Designing a nanobody against a cyanobacterial GajA/Old nuclease-like protein

The target was an endonuclease GajA/Old nuclease/RecF-like AAA domain-containing protein from Cyanophyceae, possibly just one domain of it. The site was a mostly helical surface where aromatic side chains lay among charged ones.

Target sequence: MEKIEIKEFAGIKDITIEVKQINILIGPQASGKSIIAKLLYYFKNFIFEIMDAAEELKSVRDLNKEYQQKFKDYFPPSSWGNRNFSIRYYLNLDSIEISRKKPRLKLKHLT

Starting nanobody: QVQLVESGGGLVQPGRSLRLSCAASGYATVGFYTAWYRQAPGKQRELVASIRSSGRTNYADSVKGRFTISRDNGKNTVYLQMNSLKPEDTAVYYCNVPYGEYWGQGTQVTVSS

Modelled complex:
Amino acid sequence: MEKIEIKEFAGIKDITIEVKQINILIGPQASGKSIIAKLLYYFKNFIFEIMDAAEELKSVRDLNKEYQQKFKDYFPPSSWGNRNFSIRYYLNLDSIEISRKKPRLKLKHLT
Amino acid sequence: QVQLVESGGGLVQPGRSLRLSCAASGYATVGFYTAWYRQAPGKQRELVASIRSSGRTNYADSVKGRFTISRDNGKNTVYLQMNSLKPEDTAVYYCNVPYGEYWGQGTQVTVSS
């Protein structure tokens, strides 16, 4: 099971999307879907690097801080909108949440 | 859309060098995990080098000390510097940004006398 929930981010008020075949949705006219595709790209990278860090017995905390900064780099703060937001990505029993309660950005991995 | 364009391949003599480039566009960024793979005729695609979001690199044993992966986040480009090339390095080289669904078209490297 793979889904993404987006609340109050980048012009999106509240949406939940089940991710079955996202690359089918990115076809020749994927305009308007680029935020969702970028979010999936961000979360899938984070999960990949969490799994890689666990195999090498490296700190996930440092990875968490790094990905908070990468979120700001990949999604400039000017694009977020003016409200607090939350985005939660689900993959089977795992979930990852990035949220903004001004001025803080938090990234959590929940099992 | 994600697009990866490899370049810099060619025909070279053993012992020479080549530098491959992979320019990413669309929503892809080389600031995350990026890798180079290669595939020789009749063989499976194999990992050659990778660079993580932290900048940490990893190399296949067959290329350690000869190949160097690097990136330029400003140009959204990843490089593979290939020194002391051997005939065994002959393959199509692919760059990959995460999840394997984003591959370039590849660039041919041929090392022959």

Residues were numbered sequentially along each chain, with no antibody scheme. Every structure and change in binding came from computer prediction, and none was measured. A script chose the edits, applying them to the best design so far, the baseline.

The first variant changed Y to S at position 27 and F to Y at position 32, and was predicted to bind far more weakly. In the binder's CDR1, Y27 had rested against the target's A37 and K38, while F32 sat among its Y41, Y42, N45, Y67, K70 and Y74. No reliable pose emerged. Losing the first ring or adding a hydroxyl to the enclosed second one could have been responsible.

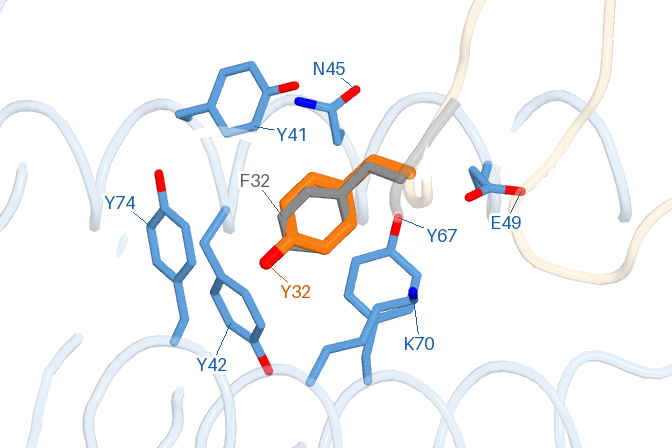
F to Y at position 32, with the old side chain gray, the new one orange, and target residues including Y41, Y67 and Y74 blue. Only one of the repeated predictions is pictured each time, with dashes for its possible hydrogen bonds; the description keeps to bonds found in a majority of the models.

Changing Y to F at position 102 left predicted binding about the same. Neither residue at this CDR3 position held a steady contact with the target, so the hydroxyl presumably mattered little. The baseline stayed.

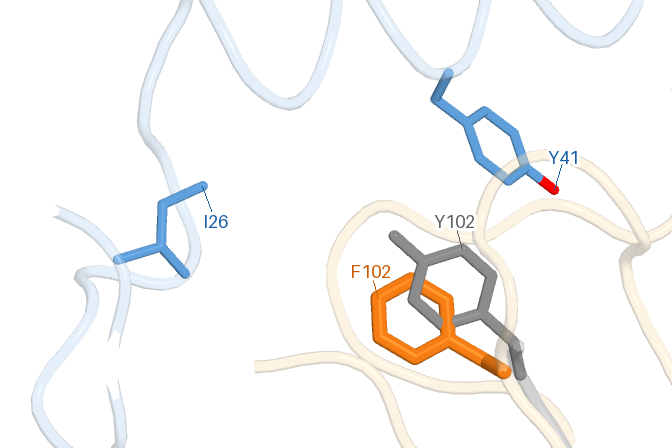
Y to F at position 102, with the target's I26 and Y41.

With F to W at position 32, the nanobody was predicted to bind more weakly, and its placement became uncertain. Phenylalanine had nestled in a tyrosine-lined pocket, which was probably a poor fit for the larger indole.

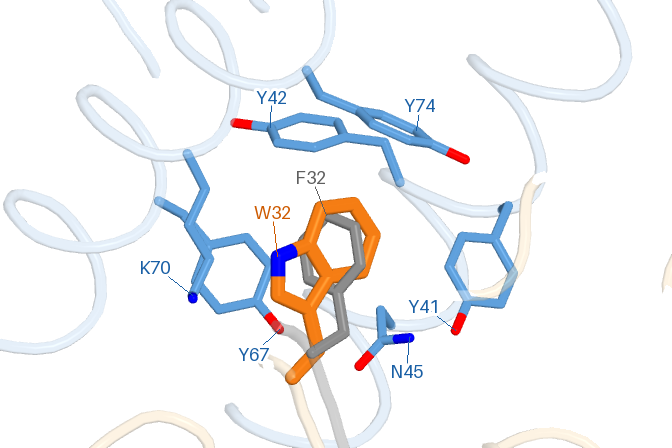
F to W at position 32, with the target's Y41, Y42, Y67 and Y74.

Changing S to P at position 54 gave a variant predicted to bind far more weakly, with no trustworthy pose. The backbone of this CDR2 serine had hydrogen-bonded to the target's E66. Proline lacks an amide hydrogen and restricts backbone shape, and either property might have disrupted the loop.

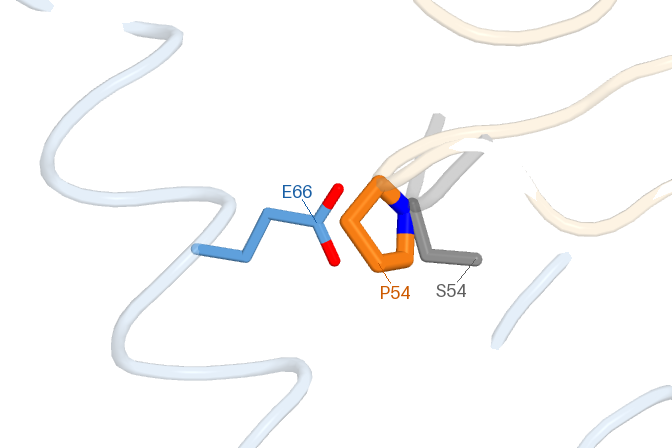
S to P at position 54, overlaid on the baseline pose beside the target's E66.

Y to W at position 33 made no real difference to predicted binding. Tryptophan preserved the contact with the target's F48 and also reached E49, but the extra surface brought no evident benefit, and the edit was dropped.

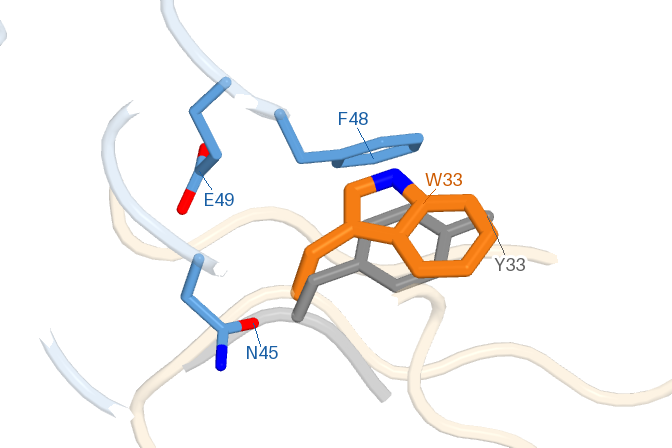
Y to W at position 33, with the target's N45, F48 and E49.

Next came R to I at position 52 with Y to F at position 99, a pair predicted to bind far more weakly. The binder's R52 had formed a salt bridge with the target's D52, and its Y99 had lain against the target's K44, N45 and F48, hydrogen-bonding to the backbone of K44 and N45. Both edits removed polar groups, and the variant could not be placed reliably.

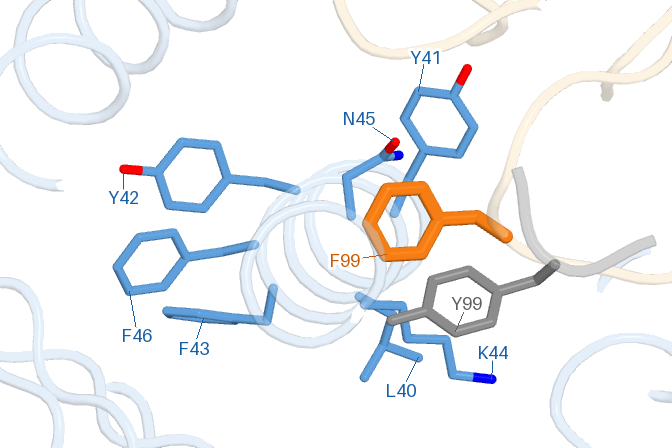
Y to F at position 99, overlaid on the baseline pose near the target's K44 and N45.

Predicted binding held steady after Y to F at position 27. The new ring still met the target's A37 and K38, added Y41, and the backbone hydrogen bond to Y74 survived. The hydroxyl seemed dispensable, but with nothing gained, tyrosine stayed.

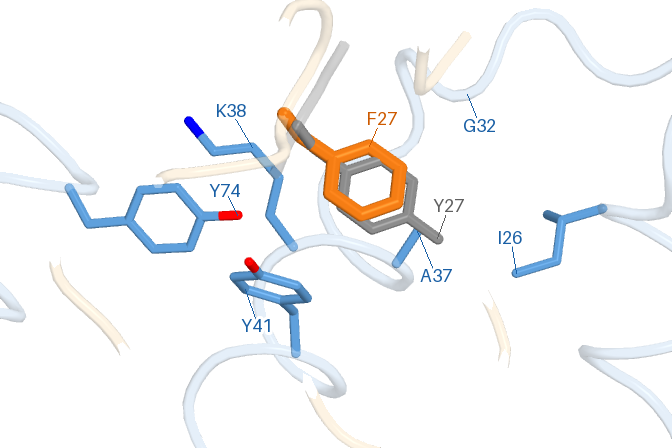
Y to F at position 27, with the target's A37, K38, Y41 and Y74.

R to P at position 56 together with Y to N at position 99 also left predicted binding essentially unchanged. Proline gave up a salt bridge to the target's E56 but removed a positive charge near K58, and asparagine only grazed the target's Y41 and K44. The binder's R52 picked up the bridge to E56, perhaps compensating. Neither edit was kept.

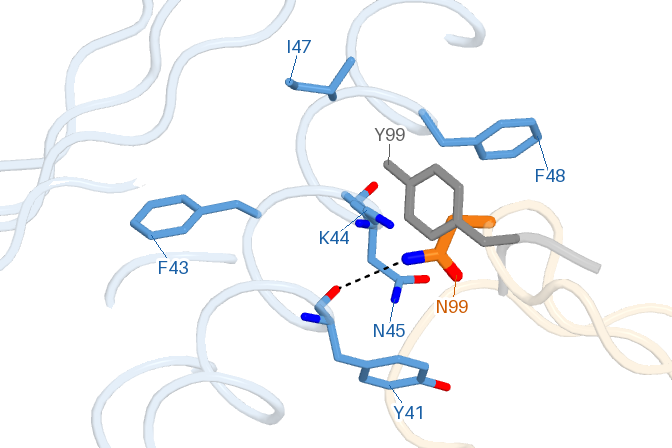
Y to N at position 99, with the target's Y41, K44, N45 and F48.

Changing S to G at position 53 had little effect on predicted binding. Serine had hydrogen-bonded to the target's E49 and E66 and touched K70, whereas glycine hardly reached them. Those bonds apparently contributed little on balance, and the baseline stood.

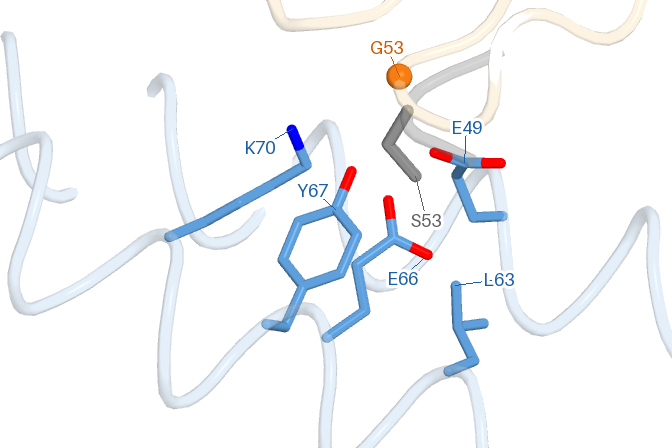
S to G at position 53, with the target's E49, E66 and K70.

A variant with T to V at position 29 and S to K at position 53 was predicted to bind far more weakly, and found no dependable pose. The binder's T29 had touched the target's Y74 and made a backbone hydrogen bond to Y41. Lysine might seem suited to the target's E49 and E66, but it may have been too long, or repelled by K70. The valine could also have contributed.

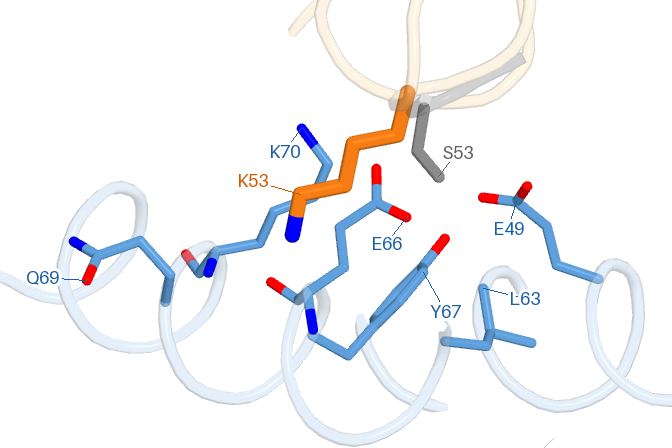
S to K at position 53, overlaid on the baseline pose among the target's E49, E66 and K70.

F to V at position 32 with R to L at position 56 was predicted to bind far more weakly, again without a credible pose. Valine probably underfilled the tyrosine pocket, while leucine could not pair with the target's E56. Since the binder's R56 had been replaced before without a net cost, suspicion fell mainly on position 32.

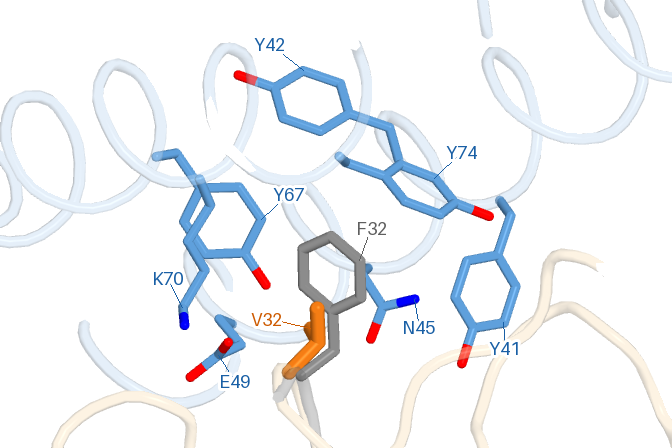
F to V at position 32, overlaid on the baseline pose among the target's Y41, Y42, Y67 and Y74.

With A to V at position 28, the nanobody was predicted to bind more tightly. Alanine had only brushed the target's Y41 and Y74, while valine settled against Y41. Its branched, nonpolar side chain likely filled spare room beside that ring. This became the baseline.

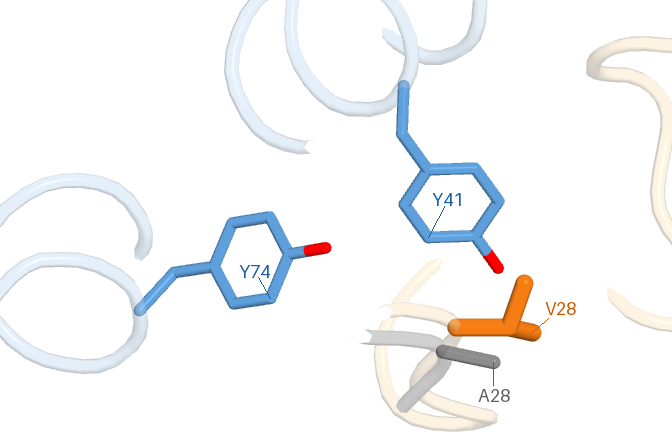
A to V at position 28, with the target's Y41 and Y74.

R to F at position 52 with Y to F at position 99 was predicted to bind far more weakly, leaving no reliable pose. In this baseline, the binder's R52 bridged to the target's D52 and E56, while its Y99 simply leaned on the target's K44. Losing the charge beside an acidic patch seemed the likelier cause, though neither edit was tested alone.

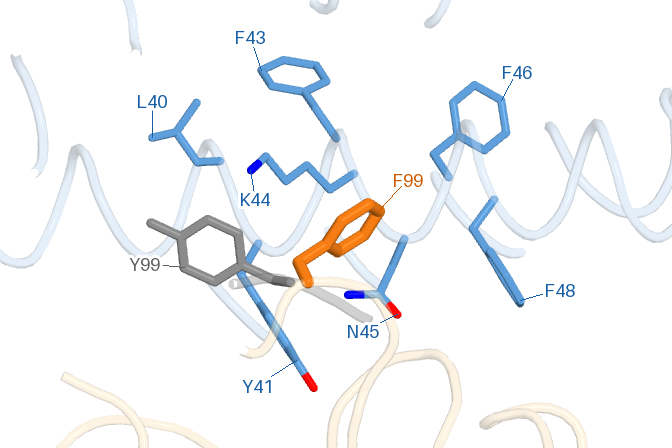
Y to F at position 99, overlaid on the baseline pose near the target's K44, N45 and F48.

Combining T to S at position 29 with G to M at position 31 produced a variant predicted to bind more tightly. Serine retained threonine's contacts. Methionine kept glycine's backbone hydrogen bond to the target's K70 and added a side chain lying against K70, D73 and Y74. Covering that surface plausibly helped, although the credit could not be divided. Both edits entered the baseline.

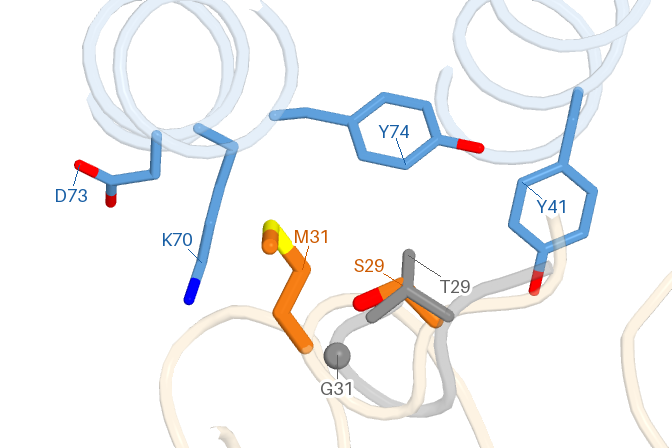
T to S at position 29 and G to M at position 31, with the target's Y41, K70, D73 and Y74.

The variant carrying Y to P at position 33 and S to N at position 54 was predicted to bind more tightly. Where tyrosine had met the target's F48, the compact proline touched N45, F48 and E49. Serine 54 had by then been making only faint contact with the target's E66, and with asparagine the backbone hydrogen bond returned. Either change could have helped, and both were carried forward.

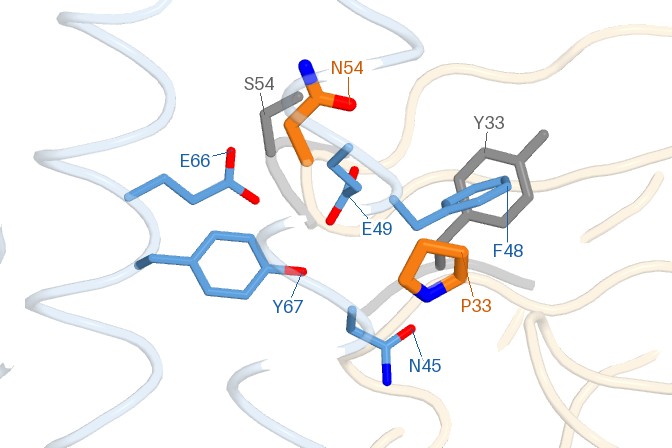
Y to P at position 33 and S to N at position 54, with the target's N45, F48, E49 and E66.

After P to W at position 33 and R to K at position 56, the nanobody was predicted to bind more weakly. Tryptophan still touched the target's F48 and E49 but lost N45, and lysine left a positive charge near the target's K58, as arginine had. Giving up proline's fit or rigidity was a plausible cause, though not an isolated one. The baseline was retained.

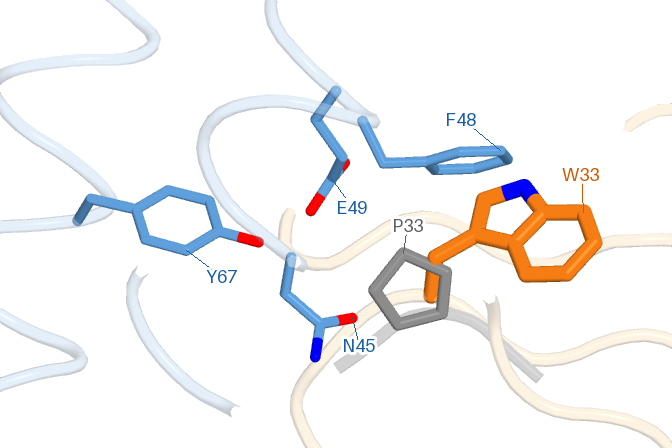
P to W at position 33, with the target's N45, F48 and E49.

The best design therefore carried V28, S29, M31, P33 and N54. It had a confidently modelled interface and was predicted to bind far more tightly than the starting nanobody.

Final nanobody: QVQLVESGGGLVQPGRSLRLSCAASGYVSVMFPTAWYRQAPGKQRELVASIRSNGRTNYADSVKGRFTISRDNGKNTVYLQMNSLKPEDTAVYYCNVPYGEYWGQGTQVTVSS

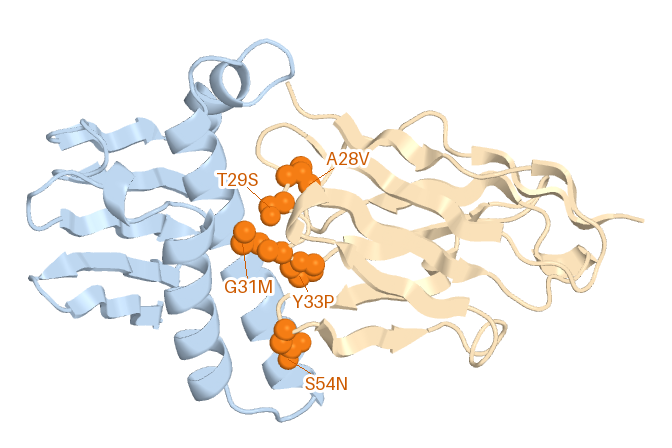
The final complex, with the target pale blue, the binder pale orange, and side chains that differ from the start as orange spheres.

For this target, the predictions favored a close-fitting, largely nonpolar CDR1. That meant phenylalanine at binder position 32 in the tyrosine pocket, an aromatic ring at 27, and valine at 28 against the target's Y41. Methionine at 31 and proline at 33 were favored too, alongside their partner edits, serine at 29 and asparagine at 54. In CDR2, the predictions favored arginine at 52 facing the target's D52 and E56, a small residue at 53, and a backbone at 54 able to hydrogen-bond to the target's E66. CDR3 touched the target's K44 and F48, but its requirements were less clear.

The clearest things to avoid were tryptophan at binder position 32 and proline at 54. Paired edits also cautioned against other replacements at 32, serine at 27, lysine at 53, and a hydrophobic residue at 52 combined with phenylalanine at 99.